The target was a secretion system C-terminal sorting domain-containing protein from Haliscomenobacter, possibly just one domain of it. The site was a face of β-strands, mixing aromatic, aliphatic and polar side chains, together with adjoining loops. The binder was a 126-residue nanobody.

Target sequence: MELGEIYILTEERTAVLDVKSDKPQRVSLIVQDKLGTPCFEQQINLEKGSQTLQFPVEGLKPGSYFVWLHYGNLTKMVSFKVNTSKPLKPEPKKNFLLNVKFFSW

Starting nanobody: QVQLVESGGGLVQAGDSLRLSCAASGRTDSIIYMAWFRQAPGKEREFVAAISWDGSSTYYADSVRGRFTISKDNAKNTVNLRMNSLKSEDTAIYYCAALSIGDSSYDSGSLPILYWGQGTQVTVSS

Predicted complex (target, then binder):
Amino acid sequence: MELGEIYILTEERTAVLDVKSDKPQRVSLIVQDKLGTPCFEQQINLEKGSQTLQFPVEGLKPGSYFVWLHYGNLTKMVSFKVNTSKPLKPEPKKNFLLNVKFFSW
Amino acid sequence: QVQLVESGGGLVQAGDSLRLSCAASGRTDSIIYMAWFRQAPGKEREFVAAISWDGSSTYYADSVRGRFTISKDNAKNTVNLRMNSLKSEDTAIYYCAALSIGDSSYDSGSLPILYWGQGTQVTVSS
Repeated sequence: MELGEIYILTEERTAVLDVKSDKPQRVSLIVQDKLGTPCFEQQINLEKGSQTLQFPVEGLKPGSYFVWLHYGNLTKMVSFKVNTSKPLKPEPKKNFLLNVKFFSW
Repeated sequence: QVQLVESGGGLVQAGDSLRLSCAASGRTDSIIYMAWFRQAPGKEREFVAAISWDGSSTYYADSVRGRFTISKDNAKNTVNLRMNSLKSEDTAIYYCAALSIGDSSYDSGSLPILYWGQGTQVTVSS
């Protein structure tokens, strides 16, 4: 599994992560703050090939964060920052993922 | 349901090396990664290093990259942090952490649980 960098669609308050999977597989996407506190988790079914994952950052305070992708007994991590603010130009108008935590969301 | 016990802290001189160990017990089958964090007096806790539970992926804070090495003994459920070229800025309490999905996280929708050890003091003198 190959991970791209995370970038923020600031107007949509959405983080974007490109992934390339060599097979269909279920992954856990886990976001933690810089102190290690879990912020949220979602289960995602990946297909083979390149695909784009999106997750909300609206409730996250400015700062650094870790994103962990866990699949089988493997784990990949990438970090990103939520900035304090910038005025921004319009971004592409779609691609919001719902919170997919099965029972508590 | 996961217990973590750190060992190996102590007082050393700048430039020295030190090895920390963290033994995991309990429900270790649900651990997805283990990590080290540290907290210096008057500062927030900060990430140091992490290793995936299978030992194949390692991650480091920029402040320690090239000096510290995280490793895992899969047979013993033990994670080690070898700290080389220690500086006074490395003085802190070092905490072992484990992120666990738990037995029924997938079925119950619960957030993953981060377990902490009690910490081990590392002091680097001039």

Nothing was measured: the structures were predicted, and every effect on binding was a computational judgement of the modelled interface. Numbering is sequential along each chain, with no antibody scheme applied.

At the start, the nanobody's CDR1 and CDR2 lay against target W68, H70 and the stretch from N73 to M77, while CDR3 covered target I30, F40 and E41. Framework residues met target F66 and the K34–G36 loop. Each mutant carried one or more nanobody substitutions and was compared with the template, the best design up to that point.

## Mutant 1: S52H

There was reason to expect that S52H would make binding to the target much weaker. This CDR2 serine had only grazed target T75, and with histidine the complex could not be modelled reliably. An imidazole ring may have been too large for the space beside the target strand.

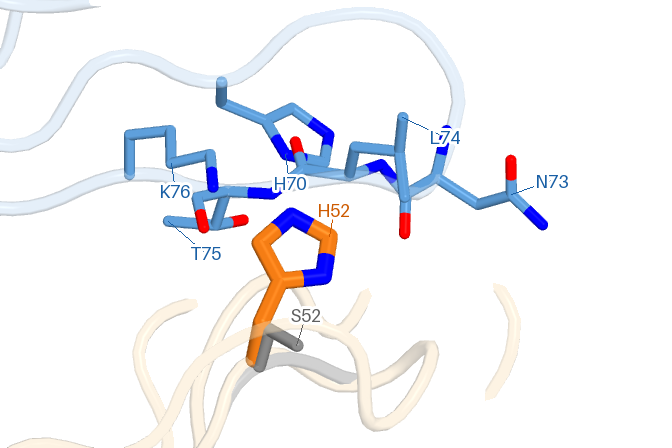
S52H overlaid on the earlier pose near target H70 and N73–K76, with the old side chain gray, the new one orange and target residues blue. The close-ups each come from a single predicted structure, whose polar contacts are dashed; the description keeps to bonds found in a majority of the models.

## Mutant 2: Y106S

With Y106S, the predicted association with the target seemed to hold. The CDR3 tyrosine had rested on target Q43, whereas serine made no lasting contact, so that packing was probably worth little. The template stayed unchanged.

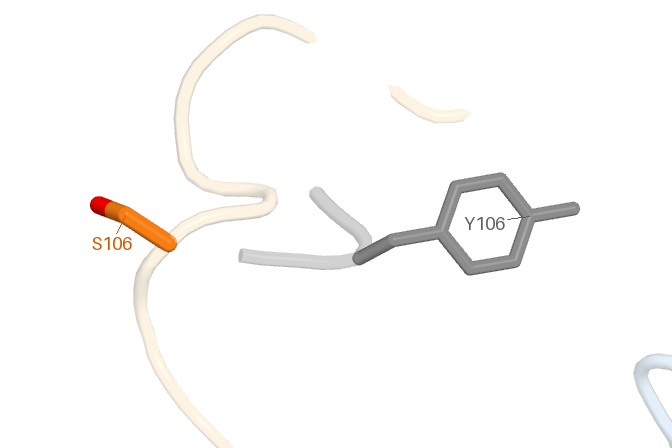
Y106S, with the old binder overlaid on the new pose and no target residue close enough to draw.

## Mutant 3: S57T and S108V

In the S57T/S108V variant, the modelled interaction was weakened. S57 in CDR2 had hydrogen-bonded to the backbone of target T75, while S108 in CDR3 had no regular partner. Both new side chains were β-branched, which can constrain a loop, but the mutant's pose was uncertain and neither could be singled out.

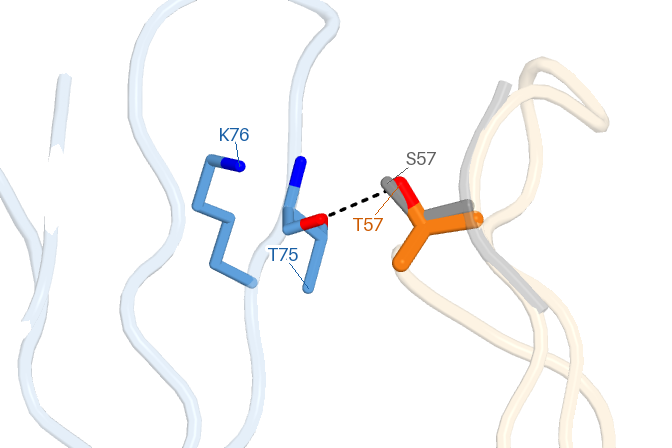
S57T beside target T75 and K76.

## Mutant 4: D54H

If D54H were made, binding would be expected to suffer. The CDR2 aspartate had packed against target N73, and histidine left no dependable pose. Aspartate often stabilizes tight turns, so the cost may have lain in the shape of CDR2.

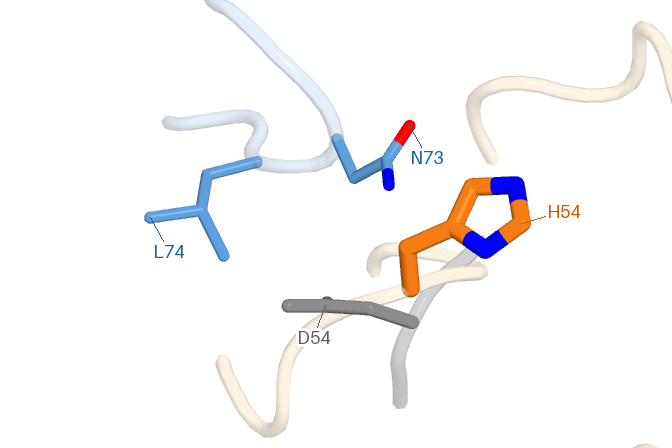
D54H beside target N73 and L74.

## Mutant 5: Y106W

Y106W was expected to make binding neither stronger nor weaker, and it was not kept. Like serine earlier, tryptophan gave up the contact with target Q43 and found no stable replacement. With both a small and a large residue tolerated, this CDR3 position appeared peripheral.

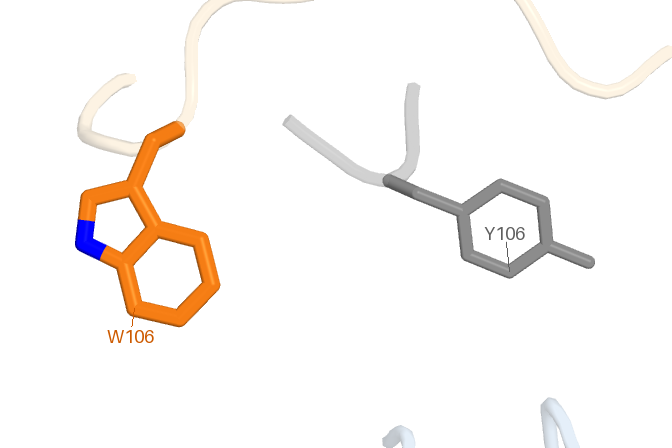
Y106W, with the old binder overlaid on the new pose and no target residue within drawing range.

## Mutant 6: S57E and I101L

With S57E and I101L, the predicted association seemed to improve, and this mutant became the template. Position 57 traded its hydrogen bond to the target T75 backbone for packing and a salt bridge with target K76. In CDR3, I101 had brushed target S28 and H70, and L101 brushed I30 and H70. Pairing a long acidic side chain with lysine was the more obvious explanation, though the substitutions were not tested apart.

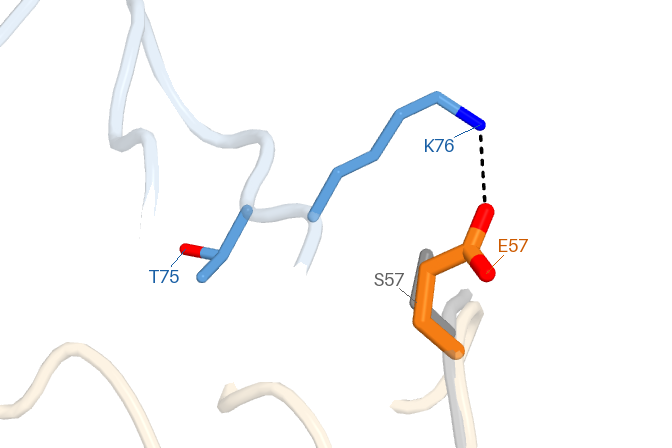
S57E beside target T75 and K76.

## Mutant 7: Y33L

In the Y33L variant, the computed interaction was weakened. The CDR1 tyrosine had packed on target Q32 and W68 and hydrogen-bonded to Q32. Leucine kept only the W68 contact, although nanobody P112 gained one with target P38. Leucine apparently offered too little in exchange for the contacts it gave up.

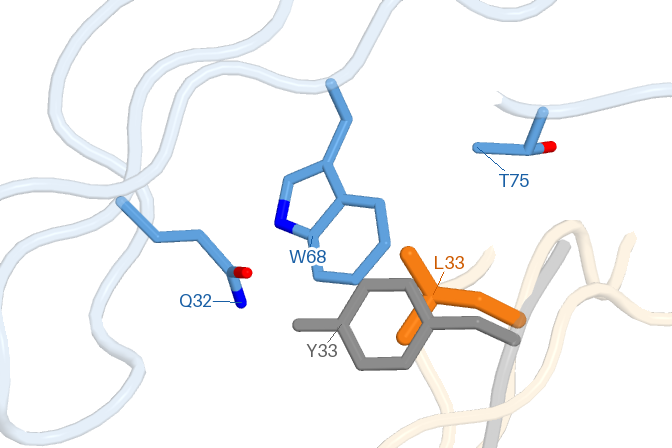
Y33L among target Q32, W68 and T75.

## Mutant 8: Y59M, S110N and L114I

If Y59M, S110N and L114I were made, binding was predicted to be severely compromised. Y59 in CDR2 had lain across target W68, K76 and M77 and hydrogen-bonded to the M77 backbone. In CDR3, S110 had skimmed target E41 and L114 had packed on target G36. No reliable pose emerged. Methionine, lacking both ring and hydroxyl, was a likely culprit, but all three could have contributed.

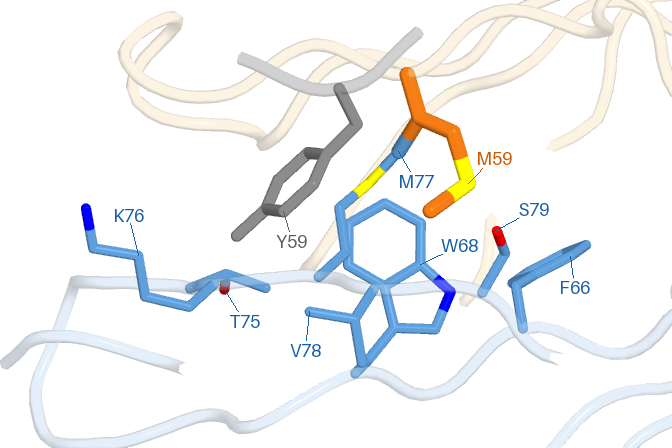
Y59M near target F66, W68 and T75–S79.

## Mutant 9: Y33F and Y59R

There was reason to expect that Y33F with Y59R would make binding much weaker. Phenylalanine removed the hydroxyl that had bonded to target Q32. Arginine put a flexible, charged chain where the Y59 ring had covered target W68 and M77, close to the like-charged K76. The complex could not be placed with confidence, and the two effects could not be separated.

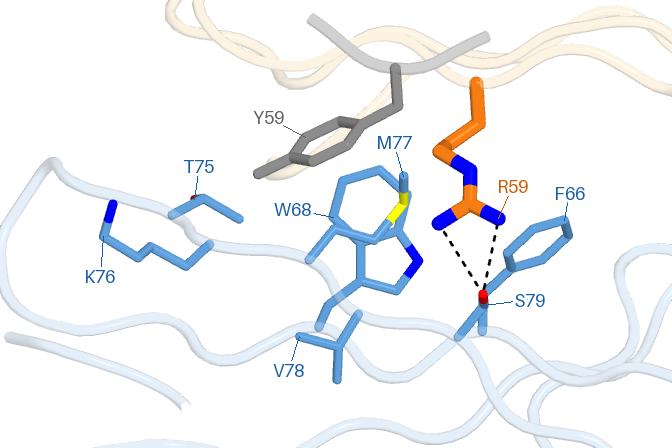
Y59R near target F66, W68 and T75–S79.

## Mutant 10: Y59F

With Y59F alone, the predicted association seemed to deteriorate sharply, and no trustworthy pose remained. Phenylalanine retained the ring but lacked the hydroxyl that had bonded to the backbone of target M77. That bond probably anchored CDR2 to the strand, which would also fit the losses in both earlier mutants that replaced Y59.

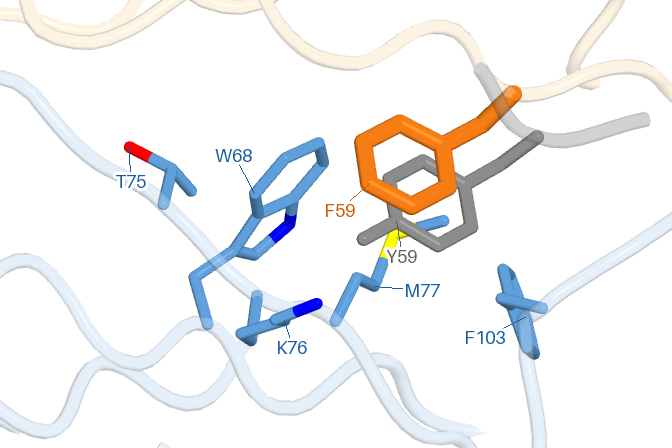
Y59F near target W68, T75–M77 and F103.

## Mutant 11: I32K

In the I32K variant, the modelled interaction was greatly weakened. The CDR1 isoleucine had packed against target H70, and with lysine the binding mode became uncertain. A long, charged side chain was probably a poor substitute for a compact hydrophobic one against that ring.

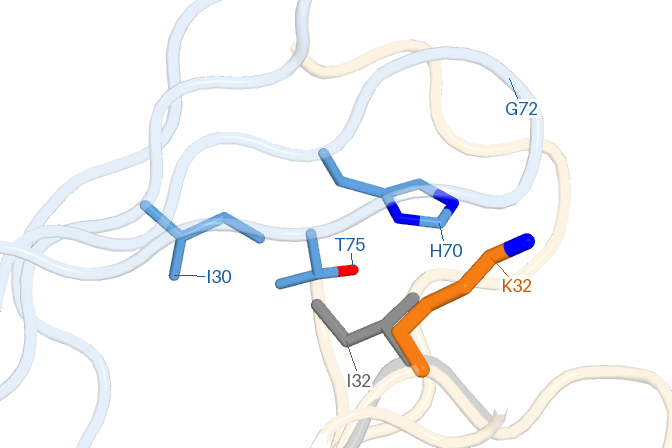
I32K overlaid on the earlier pose near target I30, H70, G72 and T75.

## Mutant 12: L114Q

If L114Q were made, binding was predicted to be greatly improved, and the substitution joined the template. Leucine, near the end of CDR3, had packed on target G36, whereas glutamine lay against target P38. An amide may have suited the exposed backbone of this target loop better than a purely hydrophobic group, although the contact shift alone hardly explained so large a gain.

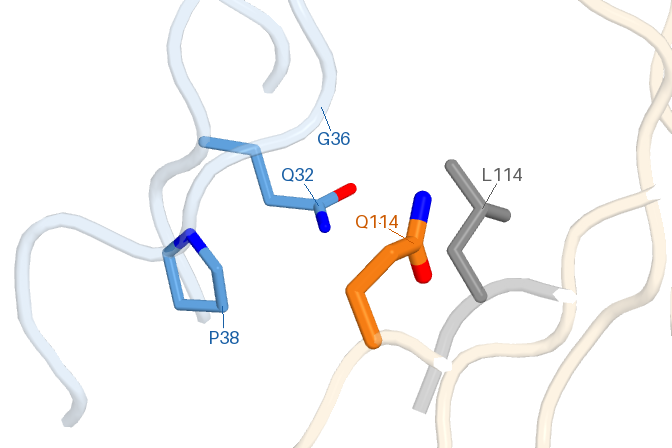
L114Q near target Q32, G36 and P38.

## Mutant 13: D54S and S110G

D54S with S110G was expected to make binding much weaker. In the current template, D54 only grazed target N73 and L74, and S110 only grazed target F103. Such light contacts did not account for the loss of a reliable pose. A change in the shape or flexibility of either CDR was possible.

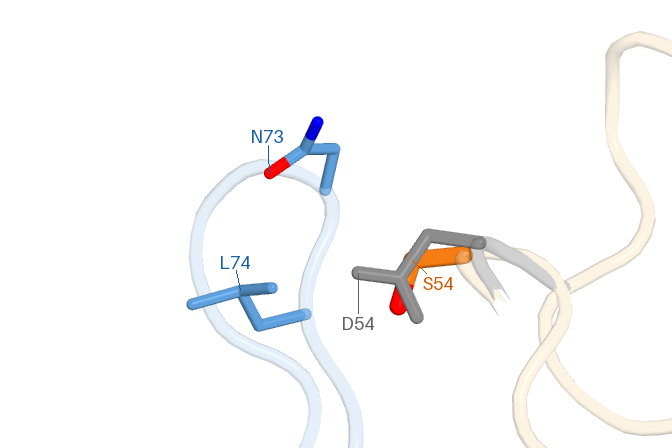
D54S overlaid on the earlier pose beside target N73 and L74.

## Mutant 14: D54L

With D54L, the predicted association seemed to deteriorate, even though leucine packed on target N73 more closely than aspartate had. Histidine, serine and leucine had now all appeared here in poorer mutants. This suggested that the aspartate mattered for its charge or for the CDR2 turn more than for direct packing.

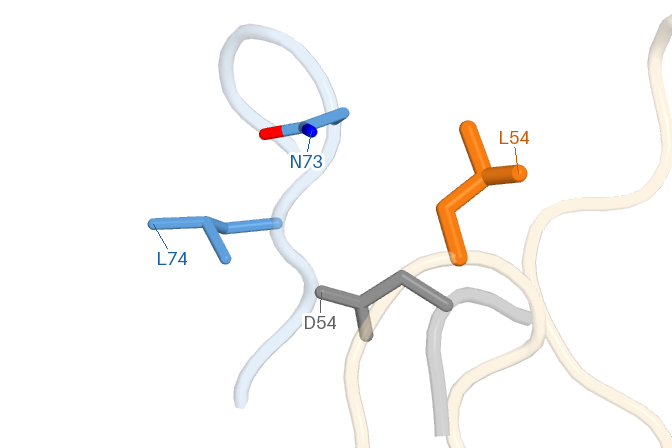
D54L beside target N73 and L74.

## Mutant 15: I32H, S105Q and S108Q

In the I32H/S105Q/S108Q variant, the computed interaction was greatly weakened, with no dependable pose. I32 had packed on target H70 and hydrogen-bonded through its own backbone to target T75. In CDR3, S105 had no regular partner and S108 only skimmed target K101. Given the result with I32K, losing the isoleucine was the likeliest cause, though it was not isolated here.

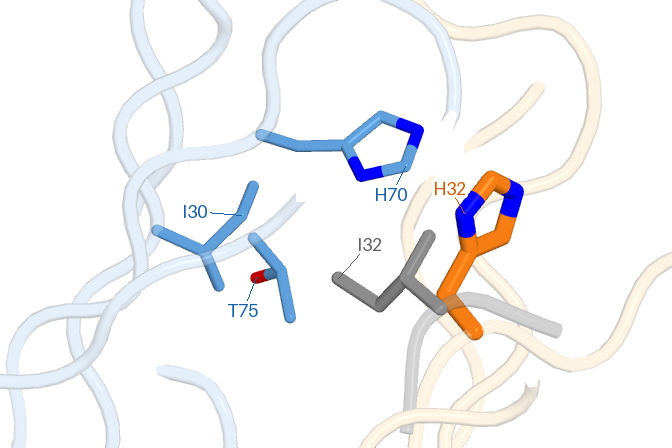
I32H near target I30, H70 and T75.

## Mutant 16: P112D

If P112D were made, binding was predicted to be severely compromised. This CDR3 proline had rested on target I30 and E41, and the mutant could not be posed reliably. Aspartate would put a charge against the hydrophobic I30 and beside the like-charged E41, while freeing a backbone that proline had restrained. Any of these could have been costly.

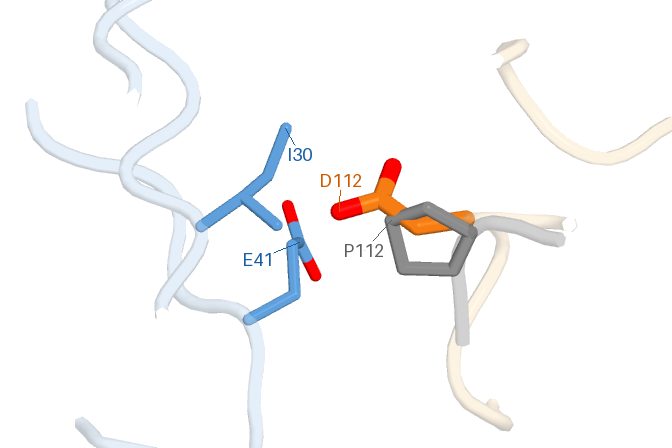
P112D overlaid on the earlier pose beside target I30 and E41.

## Mutant 17: E57G and S105K

There was reason to expect that E57G with S105K would make binding weaker. Glycine lost both the packing and the salt bridge with target K76. K105 gained a hydrogen bond from its backbone to target Q43, and nanobody D54 settled onto target L74, but these evidently did not compensate. The result fitted a useful role for E57, without excluding a cost from the lysine.

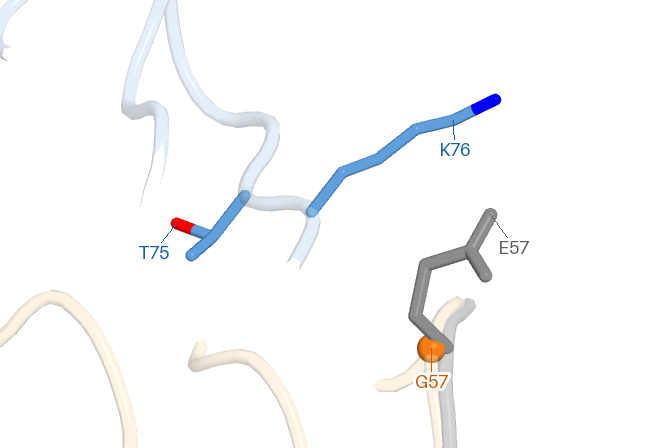
E57G beside target T75 and K76.

## Mutant 18: L99I, Y106S and L111G

With L99I, Y106S and L111G, all in CDR3, the predicted association seemed to deteriorate sharply. L111 had packed on target F40 and F103, whereas glycine merely brushed E41. L99 had packed on target Q32, while isoleucine only grazed I30, Q32 and P38. Position 106 had no lasting contact either way.

Gains elsewhere were not enough: nanobody Y33 hydrogen-bonded to target W68, L101 packed on target S28, and Q114 bonded to the target G36 backbone. Since Y106S had been neutral earlier, the lost packing at 111, 99 or both was probably responsible.

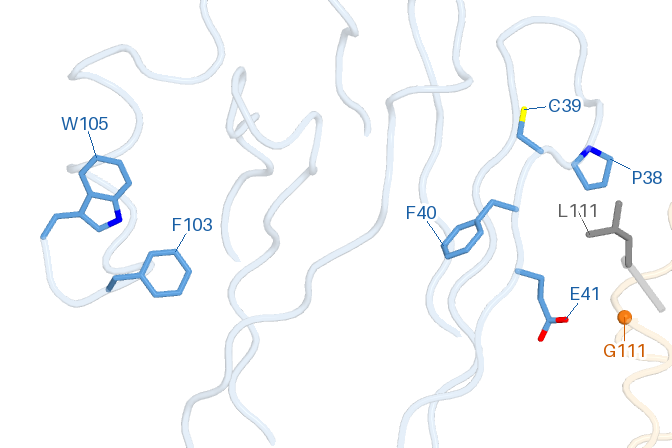
L111G near target P38–E41, F103 and W105.

## Mutant 19: Y33V, G102S and S105G

In the Y33V/G102S/S105G variant, the modelled interaction was strengthened, and all three substitutions were kept. V33 gave up tyrosine's contacts with target Q32 but packed on W68 and T75. In CDR3, position 102 went from no regular contact to hydrogen-bonding target E41 through both backbone and side chain. Position 105 stayed clear of the target.

Nanobody L99 moved from target Q32 to W68, P112 gained target P38, and framework E44 gained target L35. E57 lost its salt bridge but still packed on target K76. The new bonds to E41 were a plausible source of the gain, and valine's contact with T75 may have distinguished it from leucine, but no substitution was tested alone.

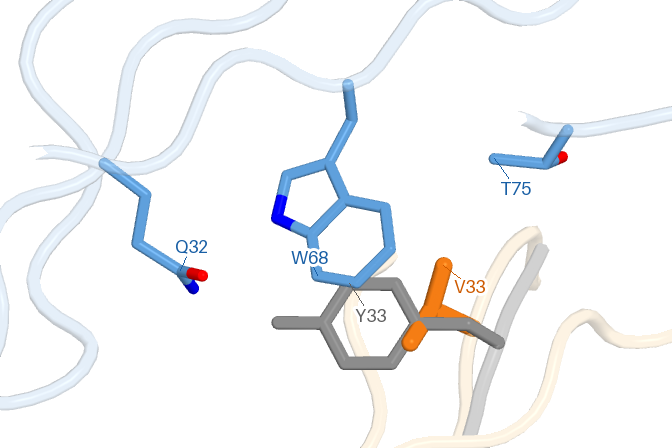
Y33V among target Q32, W68 and T75.

## The resulting design

Mutant 19 was the best overall, carrying Y33V, S57E, I101L, G102S, S105G and L114Q. Its interface was modelled with confidence, and it was predicted to bind far better than the starting nanobody.

Final nanobody: QVQLVESGGGLVQAGDSLRLSCAASGRTDSIIVMAWFRQAPGKEREFVAAISWDGSETYYADSVRGRFTISKDNAKNTVNLRMNSLKSEDTAIYYCAALSLSDSGYDSGSLPIQYWGQGTQVTVSS

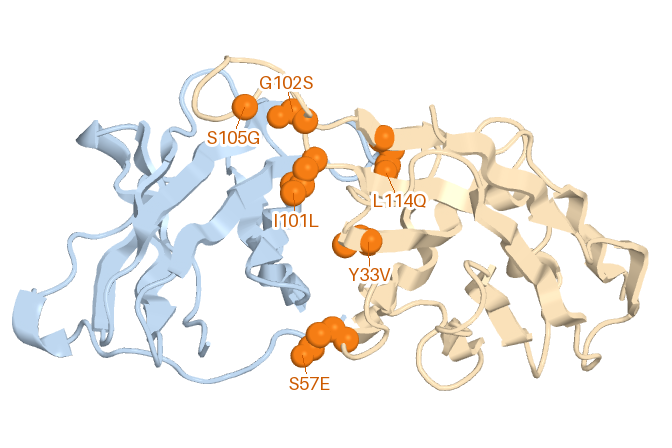
The final complex, with the target pale blue, the nanobody pale orange and the side chains that differ from the start as orange spheres.

Along the target's H70–M77 stretch, the predictions favored a tyrosine at nanobody position 59, with its hydroxyl on the M77 backbone and its ring on W68. They also favored isoleucine at 32 against H70, a small serine at 52, aspartate at 54 and glutamate at 57 alongside K76. In the best design, V33, A50 and L99 added nonpolar packing on target W68.

In CDR3, they favored proline at 112 over target I30, P38, F40 and E41, and glutamine over leucine at 114, where it finally both packed on P38 and bonded to the G36 backbone. Leucine at 111 on target F40, leucine at 101 on I30 and H70, and serine at 102 bonded to E41 had support only from combined substitutions. The framework was never varied: F37, E44, R45 and W116 held the target's K34–G36 loop, and F47 covered target F66. Position 106 tolerated both small and large side chains.

The predictions argued against losing the Y59 hydroxyl, placing charge at 32 or 112, putting a bulky ring at 52, replacing D54, using leucine at 33, and probably stripping the side chain from 57 or 111.